User: The target is bacterial small ribosomal subunit protein uS15.

Target sequence: MSLTKEFKADVIKQFGASEKNTGKSEVQVALYTRRISDLTGHLQLHPKDKHSRRGLLMLVAKRKKMLNYVKNIDIDRYRKVIAELDLRK

Starting nanobody, numbered sequentially rather than by an antibody scheme: QLQLVESGGGLVQAGGSLRLSCTASGSIFRMGWFRQGPGKEREFVAYINWISGRTYYADSVKGRFTISRDNAKNTLYLQMNSLKSEDTAVYYCAALPLTSRGSADVWGKGTRVTVSS

The two are predicted to dock like this:
Amino acid sequence: MSLTKEFKADVIKQFGASEKNTGKSEVQVALYTRRISDLTGHLQLHPKDKHSRRGLLMLVAKRKKMLNYVKNIDIDRYRKVIAELDLRK
Amino acid sequence: QLQLVESGGGLVQAGGSLRLSCTASGSIFRMGWFRQGPGKEREFVAYINWISGRTYYADSVKGRFTISRDNAKNTLYLQMNSLKSEDTAVYYCAALPLTSRGSADVWGKGTRVTVSS
């Protein structure tokens, strides 16, 4: 599992409104989402990898925290990031 | 400016397979394939979110078509197996808007697929 420099830069452009906005919560949510997707796929092939499973749970918790923060400060931003990442629940 | 370029269309016999490709010139993470058959409206075929890995398929192609992406080549694929004459259409690669699954912000020019019996 790896995130290339190019992929990260593209995510920052898409979710951060500029290449320099690396700390924006939507950028972090998108990066967590990709890592969650990659780890989920890994664990389907390696279901006994407990280290990766713990990592997955930690990433899910971090994403939830960021999403809750965005929801509390700007519901329109929250709705946009949820729709763009297909995270509607 | 985002540009989408399709390739891989052609003539194939029923029951055959074909792989379509779409190369994006920029960063877009919600993409899909649509098609327009003779005398028909453009219809949704398949969708992928390149970040979440989520995919969706029209019922008419489930189990026969597979959408995927090659991150290294920034290329979207549509693997079409068990092709039928009703799959004959111009296939379009598209970047999808945040709120709609039936229309796109950016379209490719299309690639023609003809399935002969």

Model: None of the binders here has been made or tested, so all structures and binding effects are predictions.

User: The first trial pairs R30N in the binder's CDR1 loop with Y47N at the edge of CDR2. R30 lies against target E84 and forms a salt bridge with target D86, to which Y47 hydrogen-bonds. Would this variant improve our hit?

Model: No, it is a predicted setback, with no reliable pose. Two short, neutral asparagines probably cannot hold target D86 in the same way, though neither can be blamed alone.

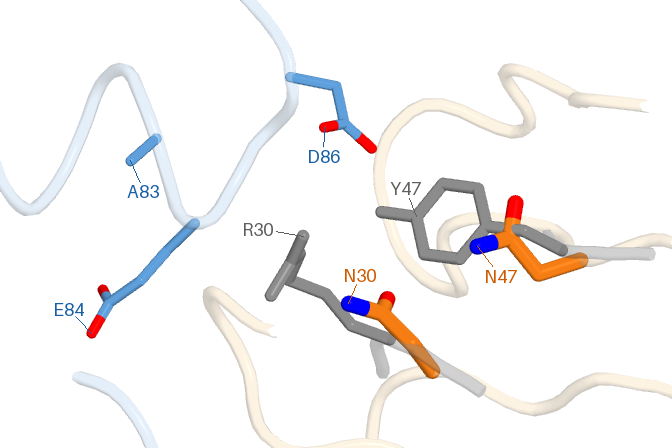
R30N and Y47N near target A83, E84 and D86, with old side chains gray, new ones orange and target residues blue. Only one of the repeated predictions is pictured each time, with dashes for its possible hydrogen bonds; the discussion ignores those that don't recur across predictions.

User: Binder N49, in CDR2, hydrogen-bonds to target D86 and the E84 backbone and touches L85. Would binding be better or worse after N49R?

Model: Far worse, by prediction. The variant has no convincing placement. Arginine might seem suited to an acidic patch, but it is probably too long to reproduce asparagine's close hydrogen bonds.

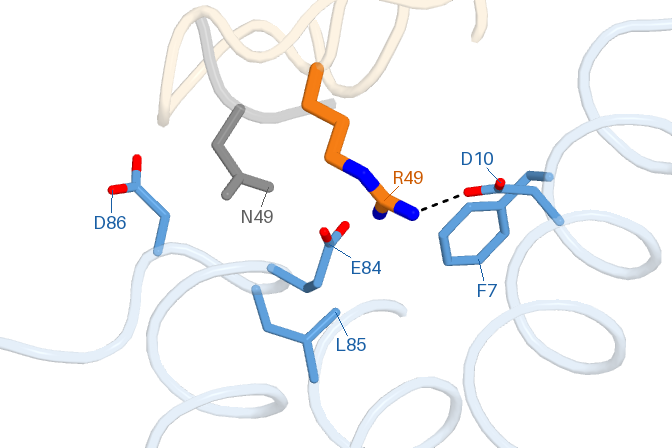
N49R with target F7, D10, E84, L85 and D86.

User: If N49F replaced that same asparagine beside target E84, L85 and D86, would the complex be more or less stable?

Model: Much less stable in the prediction, and its geometry is uncertain. A phenyl ring cannot supply those hydrogen bonds. Together with N49R, this suggests a need for a compact polar side chain.

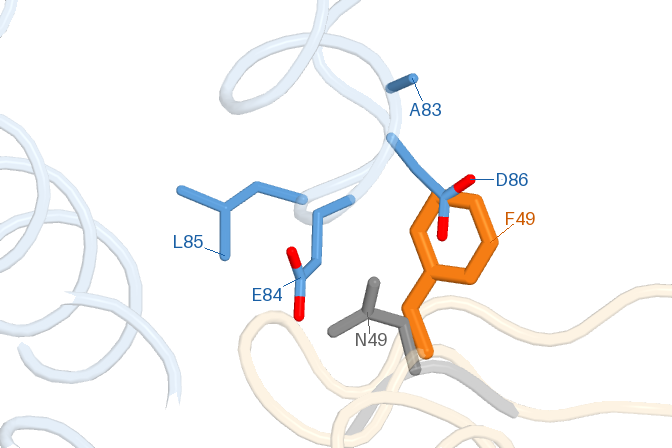
N49F laid onto the parent's pose, with target A83, E84, L85 and D86.

User: Binder Y47 hydrogen-bonds to target D86, while binder R101, in CDR3, sits near the like charge of target R88. Would Y47F with R101Y improve on the parent?

Model: No, a large setback is predicted, and no dependable pose emerges. Losing the hydroxyl that binds target D86 may outweigh any relief of repulsion, but R101Y could carry its own cost.

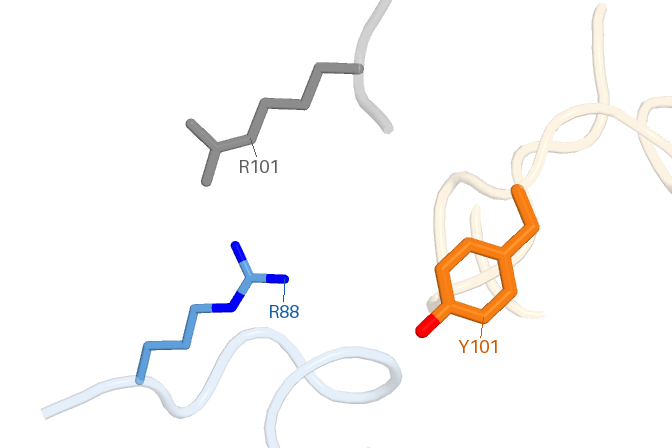
R101Y laid onto the parent's pose, with target R88.

User: The next trial combines N49F with S52G in CDR2. Binder N49 holds target E84 and D86, and binder S52 hydrogen-bonds to target S37 and the L85 backbone. Better or worse binding?

Model: Predicted binding is far worse, with the pose unresolved. N49F already does badly alone, so glycine evidently offers no rescue, and its own effect stays unknown.

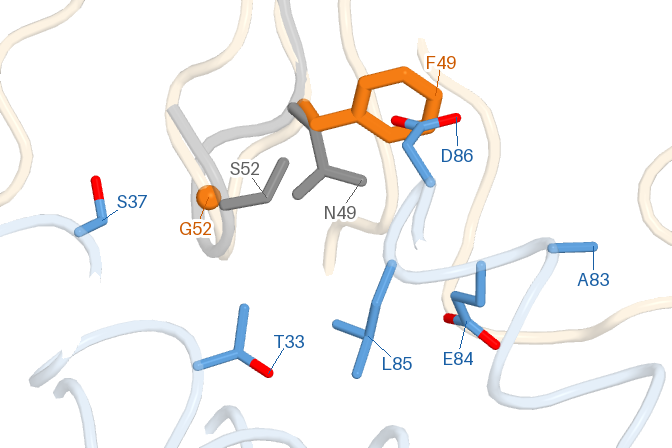
N49F and S52G laid onto the parent's pose, with target S37, E84, L85 and D86.

User: What about S52R alone, replacing the serine that links target S37 and L85? Would the complex gain or lose stability?

Model: It is expected to lose stability. The new contacts cannot be trusted, but arginine plausibly crowds a spot where a small hydroxyl reaches the target's backbone.

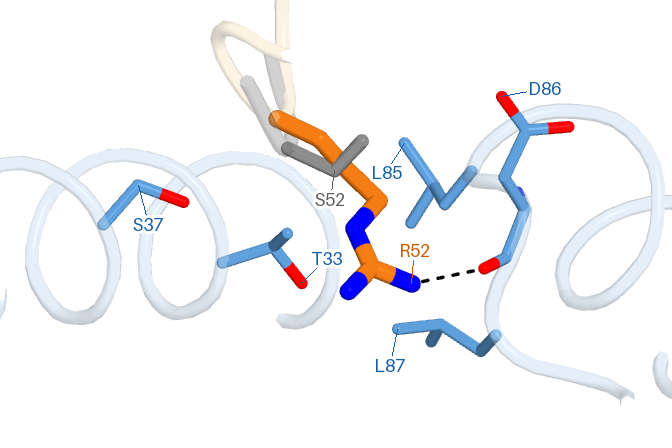
S52R with target T33, S37, L85, D86 and L87.

User: Binder L98, in CDR3, rests against target K80 and E84. Would swapping the parent for the L98W variant improve our hit?

Model: No, it is predicted to be a lateral change. Tryptophan touches target E84 but no longer K80, so its extra surface seems to buy nothing. The starting design remains the parent.

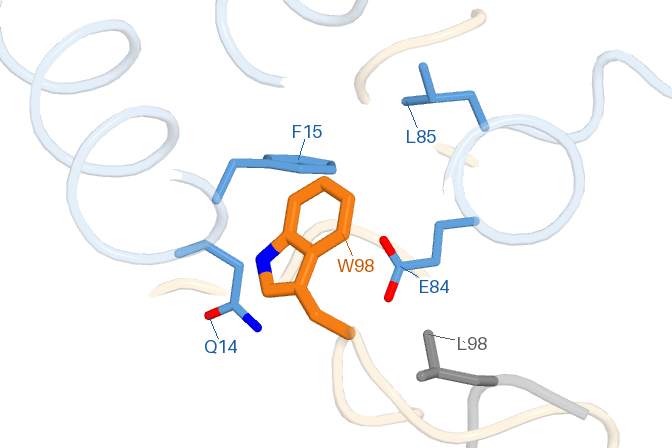
L98W, with the parent laid onto the new pose, near target Q14, F15, E84 and L85.

User: Neither binder I28 in CDR1 nor L96 in CDR3 has a steady target contact. Would the nanobody bind better or worse after I28T and L96K?

Model: Better, according to the prediction, and this becomes the parent. Neither new residue makes steady contact, but others rearrange. Binder F29 leaves target F7, D10 and V11 for E84, binder R30 gains a hydrogen bond to the target's A83 backbone, and binder Y56 meets target D86. The more polar pair may act indirectly through loop shape, though their contributions cannot be separated.

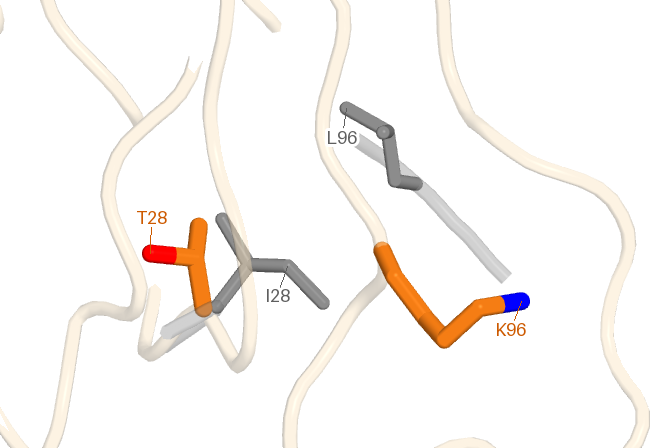
I28T and L96K, with the parent laid onto the new pose and no target residue close enough to draw.

User: Binder S27, in CDR1, hydrogen-bonds to target D10. Binder I51, in CDR2, nestles among target F15, A30, T33, R34 and L85. Would S27Y with I51D make the complex more or less stable?

Model: Far less stable, as modelled, with no credible pose. Burying aspartate in a largely nonpolar pocket is a likely cost, although tyrosine could also disrupt the bond to target D10.

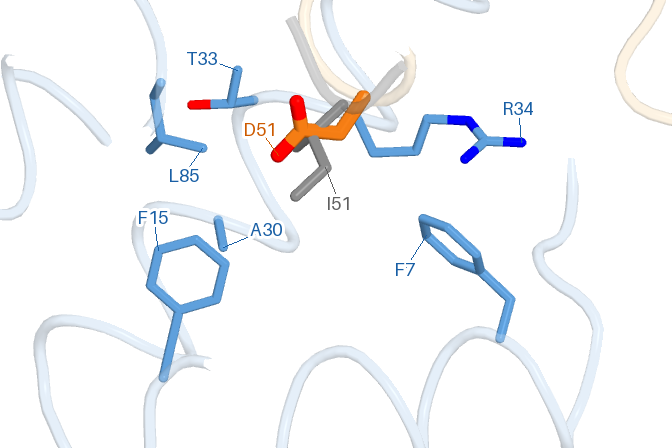
I51D laid onto the parent's pose, with target F7, F15, A30, T33, R34 and L85.

User: I51F changes that same pocket residue, and R54W replaces a CDR2 arginine that hydrogen-bonds to the target's D86 backbone. Would the pair be an improvement?

Model: No, the prediction is a setback. Binder F51 reaches target F7 and V11 but gives up T33 and R34. Binder W54 lies against target D86 and K89 without the hydrogen bond, and binder Y56 loses its contact. The added aromatic surface apparently fails to repay these losses.

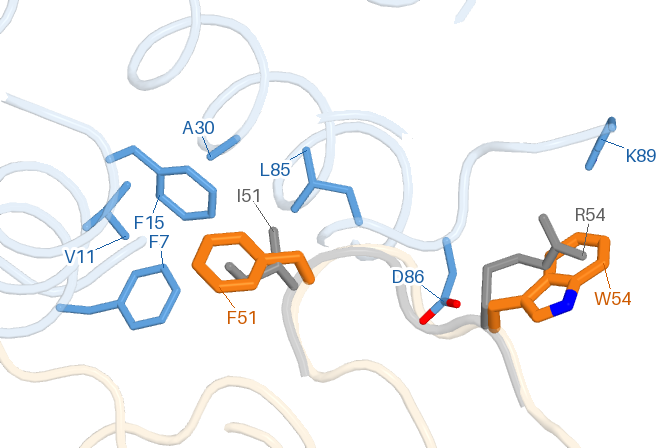
I51F and R54W with target F7, V11, F15, A30, L85, D86 and K89.

User: In the current parent, binder L98 touches target F7, D10, V11 and Q14. Would binding be better or worse after L98H?

Model: Neither, it is expected to be similar, so the parent keeps leucine. Histidine makes no lasting contact, but binder F29 moves back onto target F7, D10 and V11. That may compensate, even though F29 leaves target F15 and E84 and binder R30 loses its bond to target A83.

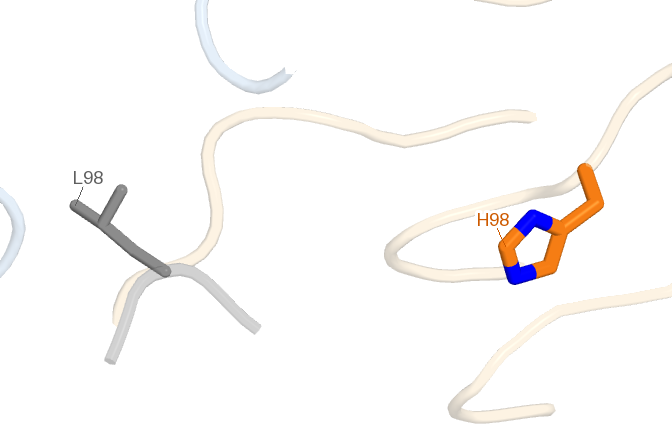
L98H, with the parent laid onto the new pose and no target residue near enough to show.

User: Binder Y56, at the far end of CDR2, leans on target D86. If Y56R went in, would the complex be more or less stable?

Model: More stable, by prediction, and Y56R is carried forward. Arginine has no steady target contact, so the contacts do not explain the gain. Longer-range attraction to target D86 is one possibility.

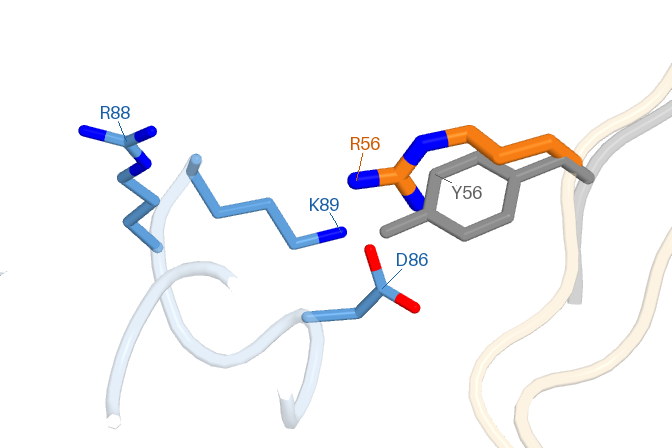
Y56R with target D86, R88 and K89.

User: Binder I51 now contacts target F15, T33, R34 and L85. Would I51F alone improve on this parent?

Model: No, it is a large predicted setback. The ring again trades target T33 and R34 for contacts that include F7 and V11, and binder W50 loses its backbone hydrogen bond to target R34. Phenylalanine is suitably nonpolar, but its shape probably keeps the loop from seating against that helix.

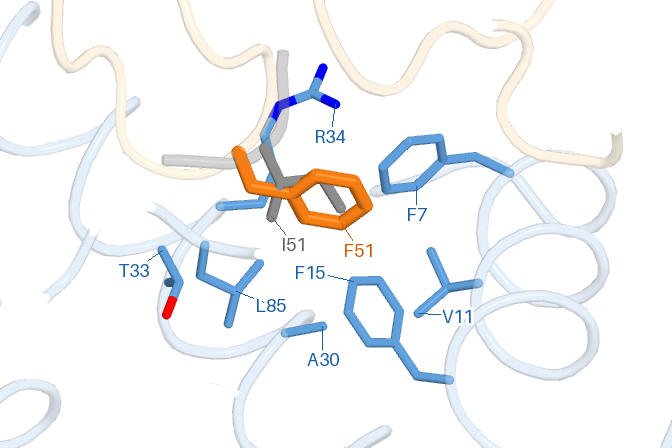
I51F with target F7, V11, F15, A30, T33, R34 and L85.

User: Binder Y47 still hydrogen-bonds to target D86, and binder L98 covers target F7, D10, V11 and Q14. Would Y47K with L98H bind better or worse?

Model: Much worse, the prediction suggests. Binder K47 finds no steady partner, and H98 keeps only target Q14. The pose shifts, breaking hydrogen bonds from binder S27 to target D10 and from binder R69 to target S37. Since L98H is about neutral in an earlier parent, Y47K is the likelier cause: positive charge seems no substitute for a well-placed tyrosine.

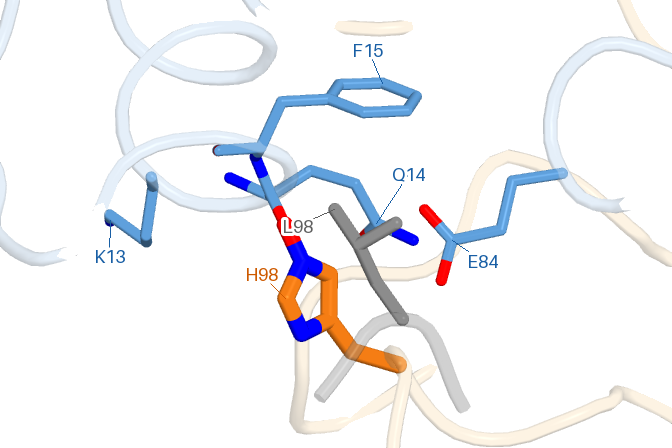
L98H, with the parent laid onto the new pose, near target K13, Q14, F15 and E84.

User: If I51Y replaced the isoleucine among target F15, T33, R34 and L85, would stability rise or fall?

Model: Computed stability falls sharply, and no clear binding mode appears. Tyrosine probably shares phenylalanine's shape problem while adding a hydroxyl that is costly to bury.

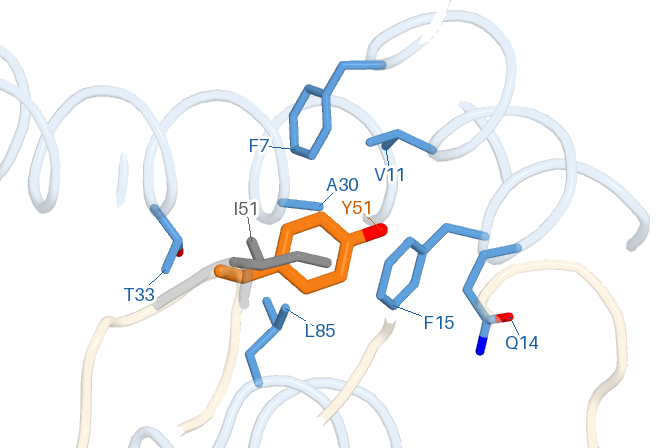
I51Y with target F7, V11, Q14, F15, A30, T33 and L85.

User: Binder F29, in CDR1, touches target F15 and E84. Would swapping the parent for the F29L variant improve our hit?

Model: Yes, a large improvement is predicted, making this the parent. Leucine keeps only target E84, while binder I51 gains target F7. The smaller side chain may let the neighboring loop settle more snugly, although these modest contact changes hardly explain so large a gain.

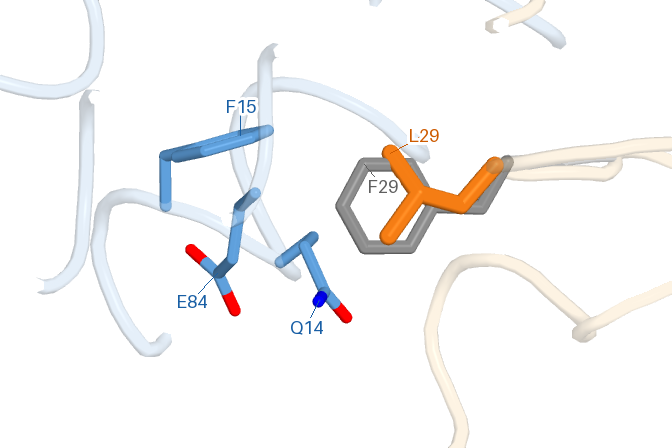
F29L with target Q14, F15 and E84.

User: Binder N49 retains its bonds to target E84 and D86. Binder R101 now hydrogen-bonds to the target's Q14 backbone and forms a salt bridge with E84, close to K80. Is binding better or worse after N49F with R101P?

Model: Far worse in the prediction, with no trustworthy pose. N49F could account for that, given its earlier result. Proline also removes the salt bridge and may distort CDR3, but its share is unknown.

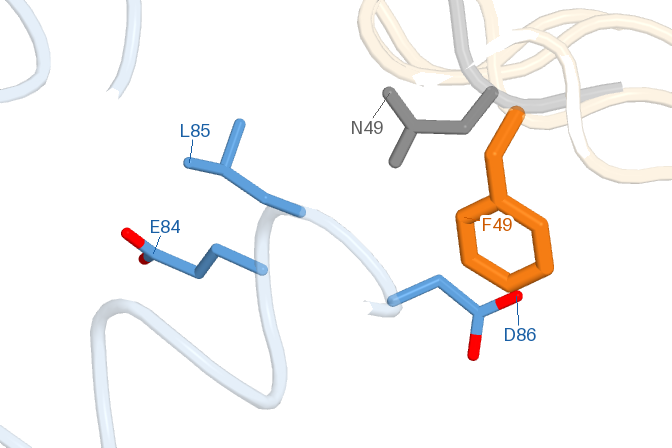
N49F with target E84, L85 and D86.

User: Binder R30 bonds to target D86 and the A83 backbone, while binder I51 sits among target F7, F15, T33, R34 and L85. Would R30Y with I51W leave the complex more or less stable?

Model: Much less stable, as computed, and the variant cannot be placed reliably. Tyrosine cannot keep the salt bridge, and tryptophan probably overfills the pocket. Either or both could be responsible.

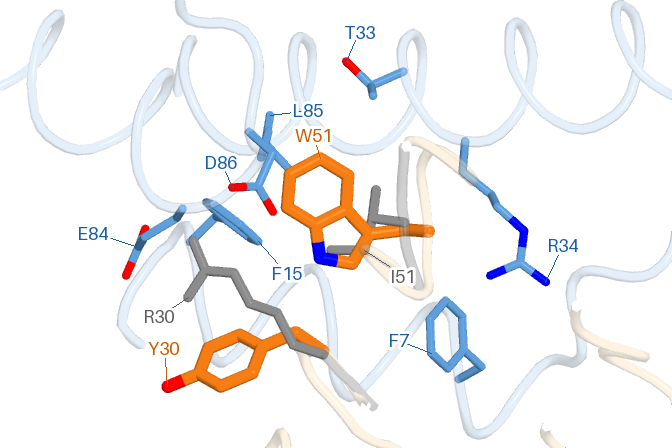
R30Y and I51W laid onto the parent's pose, with target F7, F15, T33, R34, E84, L85 and D86.

User: Which design is best overall, and what does this target want from a binder?

Model: The best carries I28T, F29L, Y56R and L96K. It is predicted to bind far better than the start, and its interface is modelled with confidence.

Final sequence: QLQLVESGGGLVQAGGSLRLSCTASGSTLRMGWFRQGPGKEREFVAYINWISGRTRYADSVKGRFTISRDNAKNTLYLQMNSLKSEDTAVYYCAAKPLTSRGSADVWGKGTRVTVSS

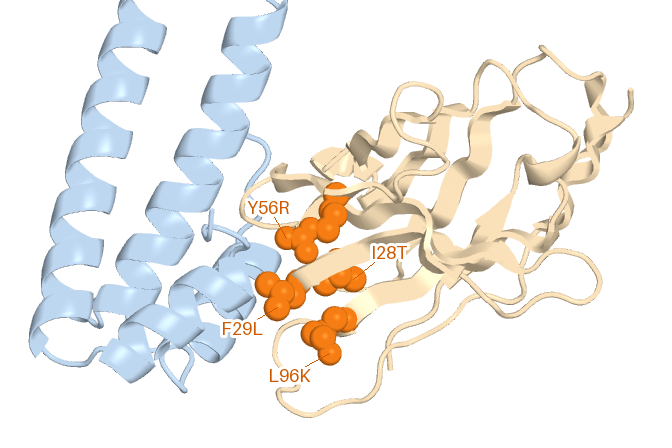
The final complex, with the target pale blue, the binder pale orange and the side chains changed by I28T, F29L, Y56R and L96K as orange spheres.

The predictions favor a polar network around target A83 to D86, where a helix gives way to a loop. On the binder, this means R30 for the salt bridge, Y47 and compact N49 for hydrogen bonds to target D86, and small S52 and R54 for bonds to the target's backbone. The evidence is clearest for N49 and S52, since the others change only in pairs.

They also favor a branched aliphatic residue at binder position 51, where isoleucine fits among target F7, F15, T33, R34 and L85. Binder S27, L98 and R101 extend the interface along the target helix bearing D10 and Q14, though position 98 tolerates tryptophan or histidine in the parents where each is tried alone.

The predicted gains lie around this core: leucine in place of phenylalanine at binder position 29, arginine at 56, and threonine at 28 together with lysine at 96. The changes to avoid, on these predictions, are bulky residues at 49 or 52, aromatic rings and probably charge at 51, and substitutions that strip target D86 of its hydrogen-bonding partners.